# Designing a nanobody against CbpM

The target is the chaperone modulator CbpM, from Gammaproteobacteria.

Target sequence: MANPNLEQLSGLLLDHAQTLSLAELCRCCAIPAEQVLIMVEQGIIEPQETRITTSRWVFASPQILRLKAAMRLQHDLGINIAGAALALDLLDEVKQLRQQLKAYQRRLDTIEAHE

Starting nanobody, numbered sequentially along the chain: QVQLQESGGGLVQAGGSLRLSCAASGRIVSFYVMGWYRQAPGKERELVATILIMGLAFYADSVRGRFTIARDNAKNTVYLQMNSLNPEDTAVYYCNAEGESGNAAGLEDYWGQGTQVTVSS

Predicted structure:
């Protein structure tokens, strides 16, 4: 079930530089700052710039969507943050492999058309 | 009341090494972020390195490869190993820690008093 604040912020991200601060993420996702920092440490999300105080960290739209996916995985599957990180990495790899397979299929179709 | 105490600063020749330590005292909270900042005379304070609670570290470009940040969570202590020092590293180095907050917006922010590092040619 989507958090209404997450949906509202997703709809509003188009103009506001497509980023949320750490504090904005905590408010919109009802999540403590500690969990956002753990998600950064687990590689689920990354801020745009890490060489500044964490209170000034900002997260772009793809990272925000990834945070939402991690929260859904934890809630719906009852897995911990490390499990959600692994699942997201595997899903990314599956998507990438499917894209590569599609590209190979187009090349094969081209070769067959010339024969 | 949390106090951060830096140690290990001083005078060193170019090419030398120093190791800074920063230990928390007083009421101890979990520090999710610890780090080092520096400020040279006439310059803005800049981030040198940060380290998160499980050990993921970030470095300023000017110190990458020369400095190493580490933490000991049992002692609530952060270290900065500074190798291959040059005069441009001369600055006051400040310890920073960010701990658990009573609000959902962020972490409490703690600073040390600073320790002078001077690198002579």
């Amino acid at each position: 079930m989507a958090n209404p604040n997450l949906e509202q912020l997703s709809g509003l991200l188009l103009d506001h530089a497509q980023t949320l601060s750490l504090a904005e993420l905590c408010r919109c996702c009802a999540i403590p700052a500690e969990q956002v920092l753990i998600m950064v440490e687990q590689g689920i999300i990354e801020p745009q710039e890490t060489r500044i105080t964490t209170s000034r960290w900002v997260f772009a739209s793809p990272q925000i969507l990834r945070l939402k996916a991690a929260m859904r995985l934890q809630h719906d599957l009852g897995i911990n943050i490390a499990g959600a990180a692994l699942a997201l990495d595997l899903l990314d790899e599956v998507k990438q492999l499917r894209q590569q397979l599609k590209a190979y299929q187009r090349r094969l179709d081209t070769i067959e058309a010339h024969e | 009341q949390v106090q951060l105490q830096e140690s290990g600063g001083g005078l060193v020749q170019a090419g030398g090494s120093l190791r800074l330590s920063c230990a928390a005292s007083g009421r101890i909270v979990s520090f999710y972020v610890m780090g080092w900042y520096r400020q040279a005379p006439g310059k803005e304070r800049e981030l040198v390195a940060t380290i998160l609670i499980m050990g993921l570290a970030f470095y300023a470009d000017s110190v990458r490869g020369r400095f190493t940040i580490a933490r000991d969570n049992a002692k609530n202590t952060v270290y900065l190993q500074m190798n291959s020092l040059n005069p441009e590293d001369t600055a006051v180095y400040y310890c920073n820690a960010e701990g658990e907050s009573g609000n959902a917006a962020g972490l409490e922010d703690y600073w040390g008093q600073g320790t002078q590092v001077t690198v002579s040619s």

All structures and binding outcomes here are computed predictions, not measurements.

## CDR2 and its neighbors

Q: What happens when the nanobody takes L52->I in CDR2 and G106->S in CDR3?

A: Predicted affinity decreases. In the starting design, L52 rests against target E41, while G106 only grazes target A33. The mutant cannot be placed reliably on the target, so its new contacts are unknown. Isoleucine branches closer to the backbone than leucine and may fit less well, though serine could also restrict CDR3.

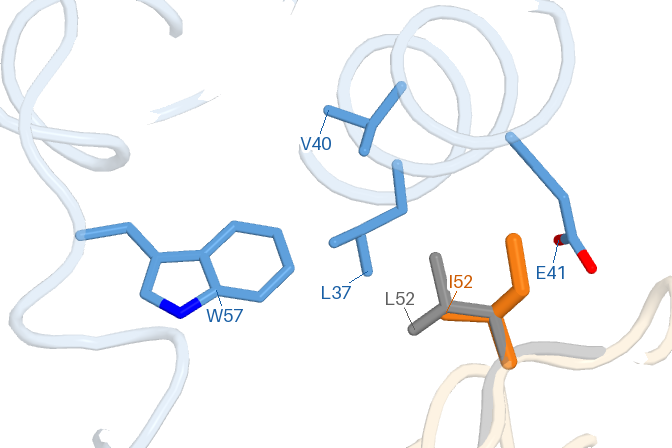
L52->I overlaid on the starting pose, with the old side chain gray, the new one orange, and target L37, V40, E41 and W57 blue. Only one of the repeated predictions is pictured each time, with dashes for its possible hydrogen bonds; the text follows the consensus of the predictions, so the two can differ.

Q: How about L52->D with F58->Y, both in CDR2?

A: This pair also lowers predicted affinity, and no dependable pose emerges. Aspartate would put a negative charge beside target E41, a plausible source of repulsion. Tyrosine adds a hydroxyl to the ring that lies against target T50 and W57, with an effect that cannot be separated out.

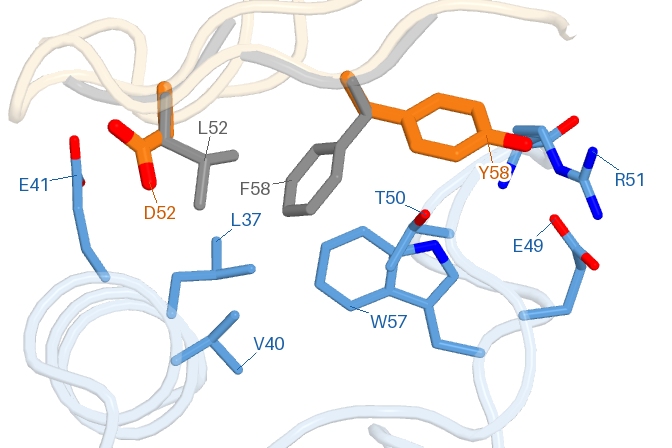
L52->D and F58->Y overlaid on the starting pose, near target E41, T50 and W57.

Q: What do S30->K in CDR1 and L56->R in CDR2 do?

A: Predicted affinity increases. Like the leucine, R56 leans on target E41 and hydrogen-bonds to it through the binder's backbone. Its long, positively charged side chain also forms a salt bridge with target E46, and the residue gains a hydrogen bond to the backbone of target V40. Position 30 has no lasting contact before or after, so arginine is the likelier contributor. This mutant becomes the parent sequence, the design that following mutants are built on and compared with.

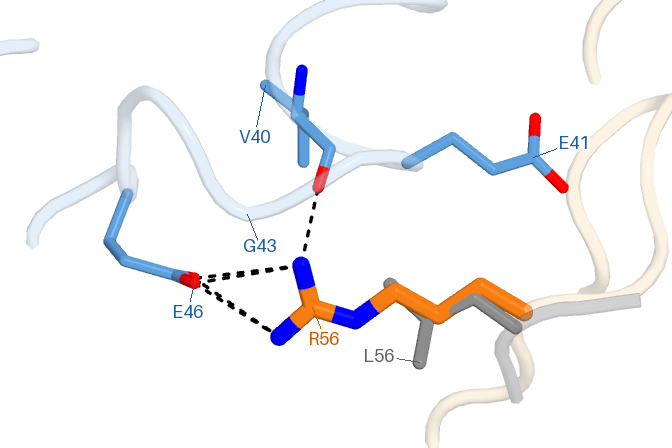
L56->R beside target V40, E41, G43 and E46.

## CDR1 and CDR2 along the target helix

Q: What follows from V33->F in CDR1 plus G55->R in CDR2?

A: Predicted affinity decreases sharply, leaving the binding mode uncertain. The parent's V33 sits against target L37 and T54, where a phenyl ring may be too bulky. G55 hydrogen-bonds to target E41 through its backbone, and arginine might disfavor the loop shape behind that bond.

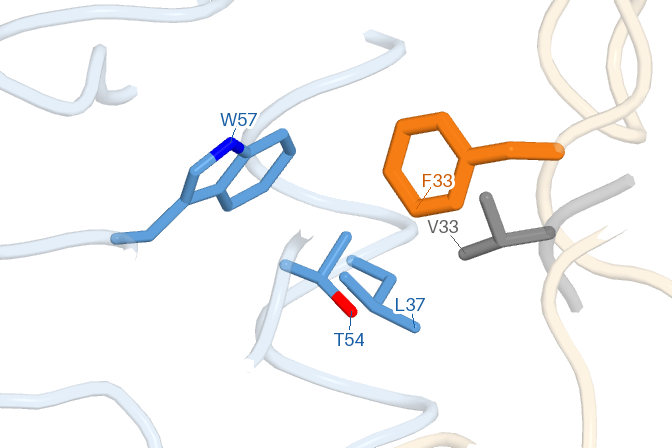
V33->F with target L37, T54 and W57.

Q: And Y32->H in CDR1 with Y59->E in CDR2?

A: The result is a decrease in predicted affinity. Y32 lies across target E34 and L37, whereas Y59 just brushes target R51. The smaller, more polar histidine may be a poorer partner for the target's leucine, but the mutant has no trustworthy pose to confirm this.

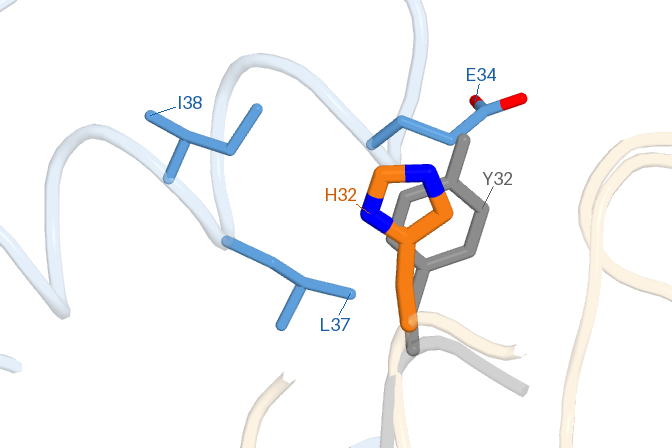
Y32->H next to target E34, L37 and I38.

Q: How does CDR2 respond to I53->P and R56->L?

A: Predicted affinity falls steeply, with no settled pose. Leucine cannot make R56's salt bridge to target E46, yet the starting design docked with leucine here, which casts suspicion on the proline too. I53 only skims target E41, but proline lacks a backbone NH and could distort the surrounding loop.

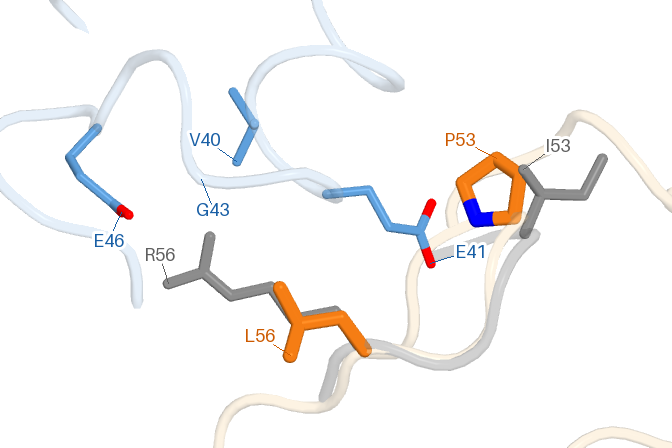
I53->P and R56->L overlaid on the parent's pose, near target V40, E41 and E46.

Q: What if Y32->D is combined with L52->F?

A: A large decrease in predicted affinity follows, and the complex is poorly defined. Aspartate replaces the ring covering target E34 and L37 with a charge that could repel E34. Phenylalanine may also crowd the space that L52 fills against target E41.

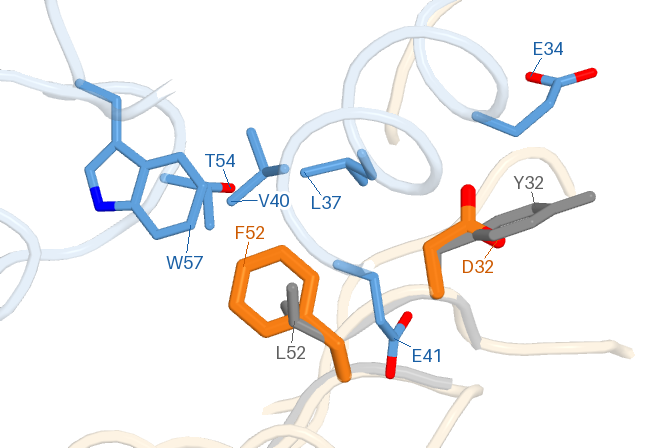
Y32->D and L52->F overlaid on the parent's pose, with target E34, L37, E41 and W57.

## CDR3 together with CDR2

Q: What comes of L52->I and R56->K alongside L107->R in CDR3?

A: Predicted affinity decreases greatly, and the model finds no convincing placement. Lysine keeps the positive charge but lacks arginine's broad hydrogen-bonding head, so it may not reach both target E46 and the V40 backbone. The mutant also reshapes the contact with target E41 and puts a charge where L107 meets the nonpolar target A33.

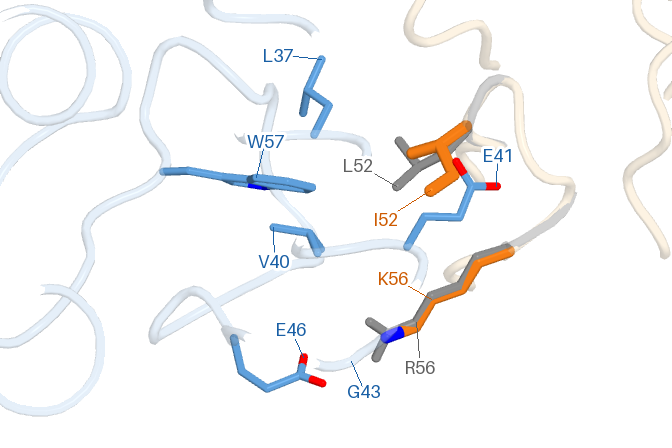
L52->I and R56->K overlaid on the parent's pose, near target V40, E41 and E46.

Q: How does R56->K fare with E98->M in CDR3?

A: Again predicted affinity drops a long way. E98 hydrogen-bonds to target T54, a job for which methionine is poorly equipped. With no clear pose, the cost cannot be divided between that change and the loss of arginine near target E46.

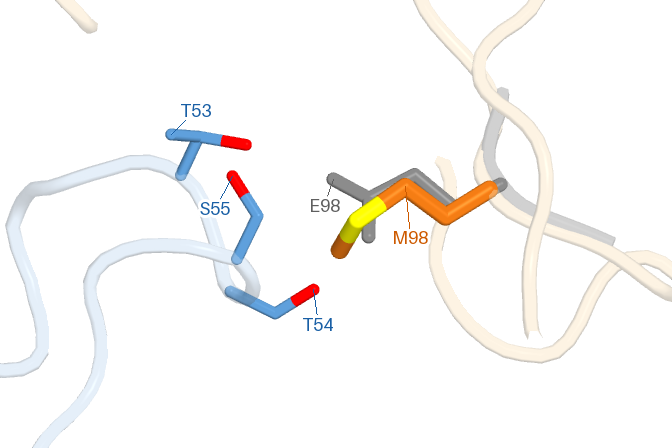
E98->M overlaid on the parent's pose, beside target T53, T54 and S55.

Q: What about L52->F with E98->K?

A: This mutant shows a large decrease in predicted affinity and no reliable docking. Lysine reverses the charge of the binder's partner for target T54 and cannot accept a hydrogen bond as glutamate does. Phenylalanine again adds bulk against target E41.

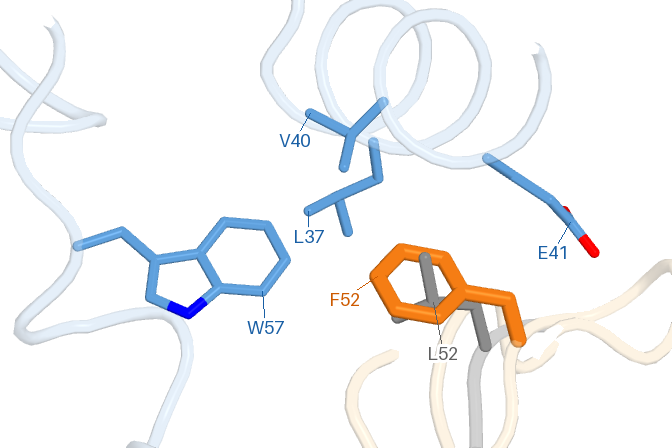
L52->F among target L37, V40, E41 and W57.

Q: Where do L52->Y, R56->I and the CDR3 mutation E100->H lead?

A: They decrease predicted affinity substantially. The parent's E100 sits near the like-charged target E34, so histidine might relieve some repulsion. However, isoleucine cannot form a salt bridge with target E46, and tyrosine is much larger than L52. The pose is too uncertain to reveal any local benefit.

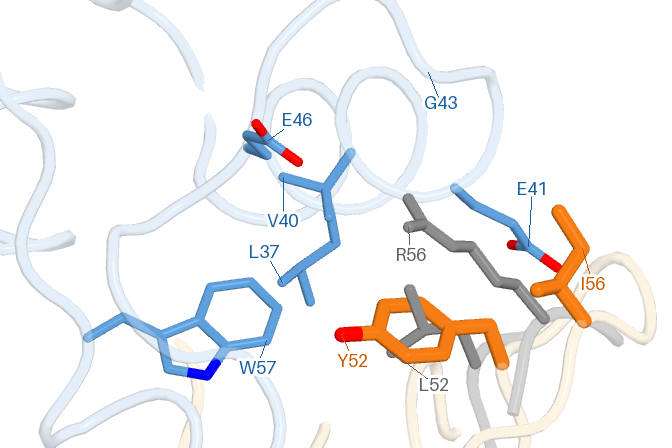
L52->Y and R56->I with target V40, E41, E46 and W57.

## The loops around target L37 and E41

Q: What is the effect of Y32->R together with M54->A and Y59->V in CDR2?

A: Predicted affinity is far lower, and the placement is unresolved. Arginine could in principle pair with target E34, but may cover target L37 less well than tyrosine. Alanine removes most of the side chain that M54 lays against target E41, while valine alters a marginal contact with target R51.

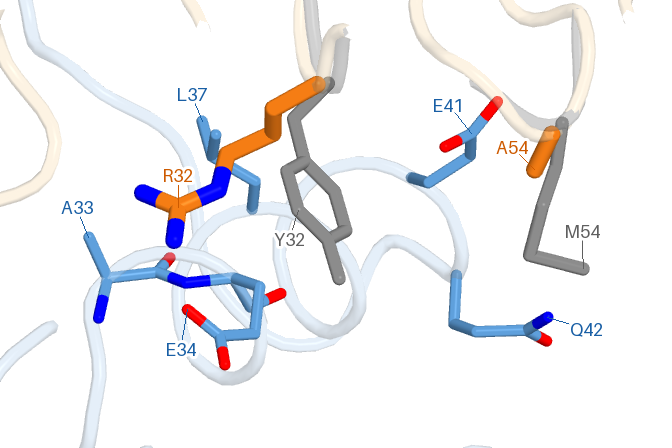
Y32->R and M54->A overlaid on the parent's pose, near target E34, L37 and E41.

Q: How do V33->E and I53->V play out?

A: Predicted affinity decreases heavily, without a credible pose. Glutamate brings extra length and a charge to the spot where V33 meets target L37 and T54. That looks more disruptive than trimming I53, which hardly reaches target E41, though neither mutation is tested alone.

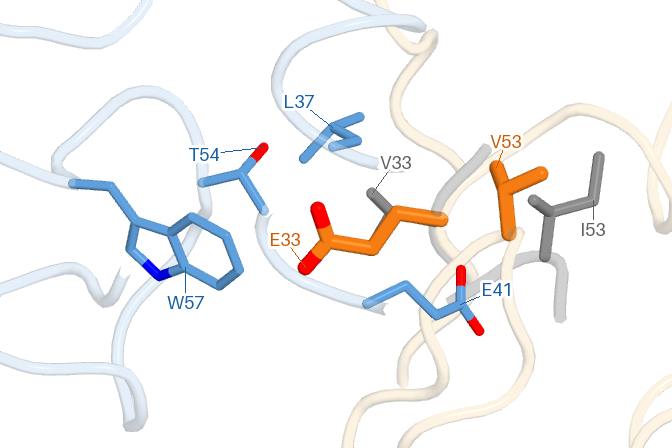
V33->E and I53->V overlaid on the parent's pose, with target L37, E41 and T54.

Q: And if I53->V is paired with M54->D?

A: The decrease in predicted affinity is again large, and the pose indeterminate. M54 meets target E41 with both its side chain and a backbone hydrogen bond. Aspartate there could repel the very glutamate that the loop holds, although the valine may contribute as well.

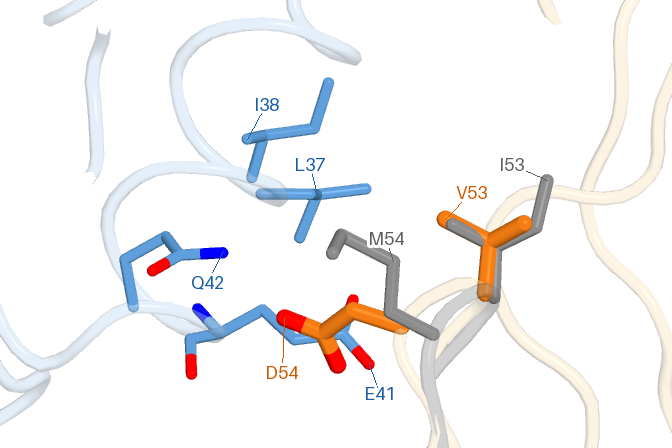
I53->V and M54->D overlaid on the parent's pose, near target I38, E41 and Q42.

Q: What do L52->T, R56->S and E100->P do together?

A: Predicted affinity plunges, and no consistent complex forms in the model. Threonine and serine offer less surface to target E41, and serine cannot replace the salt bridge to target E46. Proline removes the negative charge near target E34 but may bend CDR3.

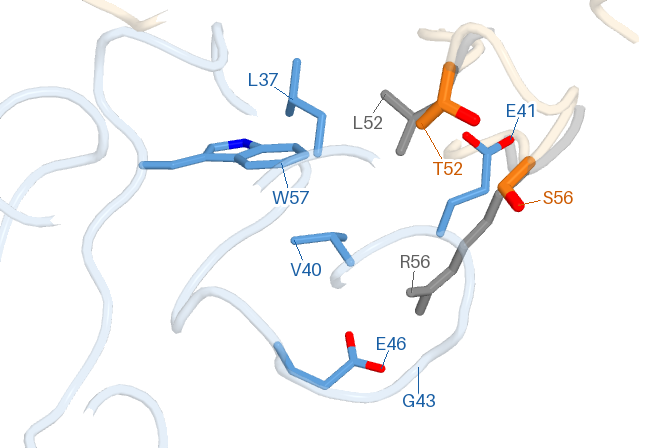
L52->T and R56->S overlaid on the parent's pose, beside target V40, E41 and E46.

Q: What happens with I53->E and M54->A?

A: Predicted affinity decreases by a wide margin, and the docking is doubtful. The mutant introduces a negative charge near target E41 while shortening the methionine that rests on it. Charge repulsion is a reasonable guess at the cause, but the two effects are entangled.

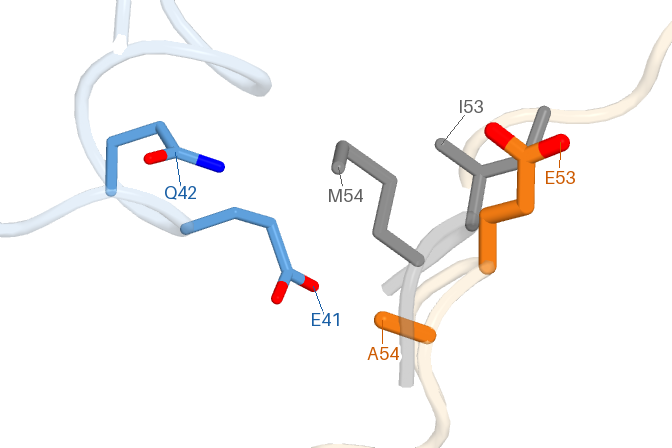
I53->E and M54->A next to target E41 and Q42.

## CDR1, CDR3 and the adjoining surface

Q: How does the nanobody do with Y32->L in CDR1 and A105->D in CDR3?

A: Here predicted affinity increases. L32 keeps tyrosine's contacts with target E34 and L37, suggesting that a hydrophobic side chain serves here without a ring. A105 had no stable partner, but D105 lies against target R27 and forms a salt bridge with it. The binder's K30 now also pairs with target E34. These charge pairs may explain the gain, though neither mutation is isolated. Both carry forward into the new parent sequence.

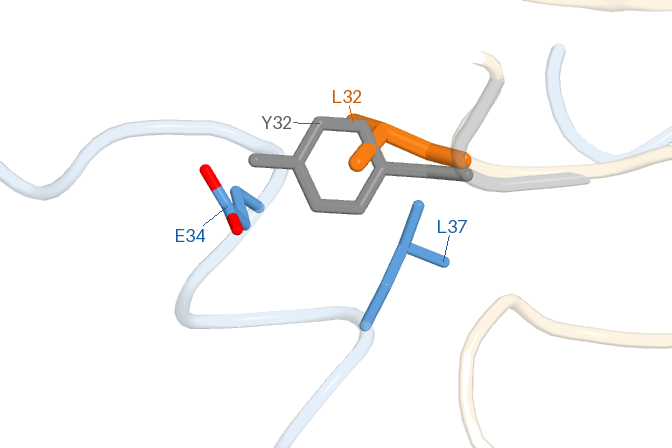
Y32->L against target E34 and L37.

Q: What results from V33->A, I53->Y and M54->G?

A: Predicted affinity increases, and all three mutations are kept. A33 preserves valine's contact with target T54. Y53 hydrogen-bonds to target E41 through its backbone, where isoleucine made only a glancing contact. G54 gives up methionine's side-chain contacts with target I38 and E41 but retains the backbone bond. Since alanine and aspartate appeared only in weaker-ranked mutants, glycine's flexibility may matter more than its size.

Elsewhere, framework Y37 settles against target T53 and gains hydrogen bonds to the backbones of target I52 and T53. The binder loses L47's contact with target I52, G55's bond to target E41 and D61's salt bridge to target R51. This trade does not clearly explain the gain or single out one mutation.

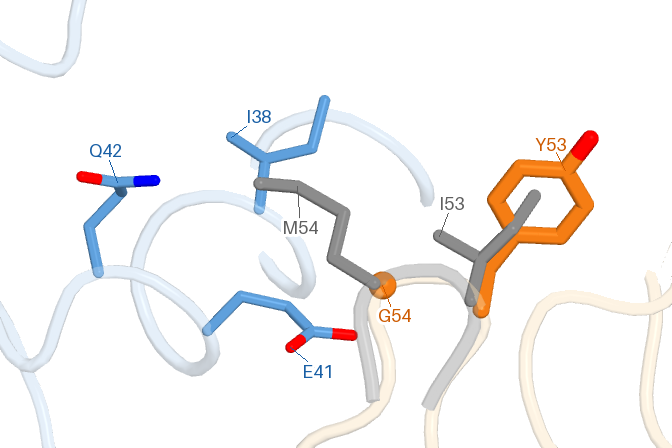
I53->Y and M54->G beside target I38, E41 and Q42.

## What CbpM wants from a binder

That last mutant is the best overall, with a confidently modelled interface and much higher predicted affinity than the start. It carries S30->K, Y32->L, V33->A, I53->Y, M54->G, L56->R and A105->D.

Final sequence: QVQLQESGGGLVQAGGSLRLSCAASGRIVKFLAMGWYRQAPGKERELVATILYGGRAFYADSVRGRFTIARDNAKNTVYLQMNSLNPEDTAVYYCNAEGESGNADGLEDYWGQGTQVTVSS

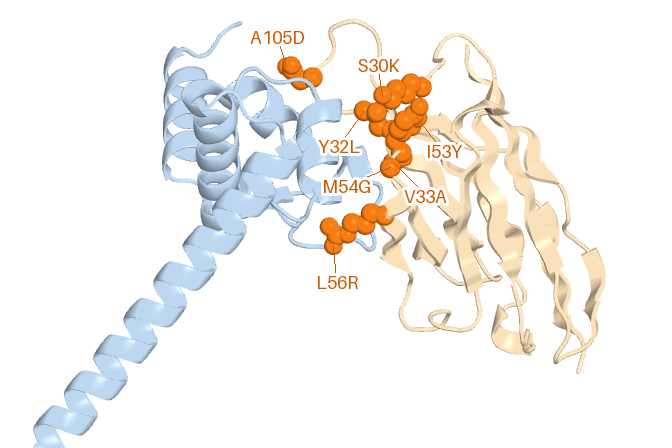
The final complex, with the target pale blue, the binder pale orange and the side chains changed from the start as orange spheres.

The predictions favor a CDR2 that holds target E41 through backbone hydrogen bonds, here from Y53, G54 and R56. They favor leucine at binder position 52, against target V40, E41 and W57, and arginine at 56, reaching target E46. Every mutant that replaces L52 or R56 ranks lower, even with conservative substitutions, although each carries other mutations too.

Around this center, the favored binder has a hydrophobic residue at 32 over target L37 and a small one at 33 against target T54. E98 hydrogen-bonds to target T54 and S55, while F58, L107 and framework Y37 provide further packing. Complementary charges complete the interface, with K30 facing target E34 and D105 facing target R27.

The predictions argue against acidic residues at binder positions 52 to 54, proline at 53, bulk or charge at 33, strongly polar residues at 32, and the loss of glutamate at 98.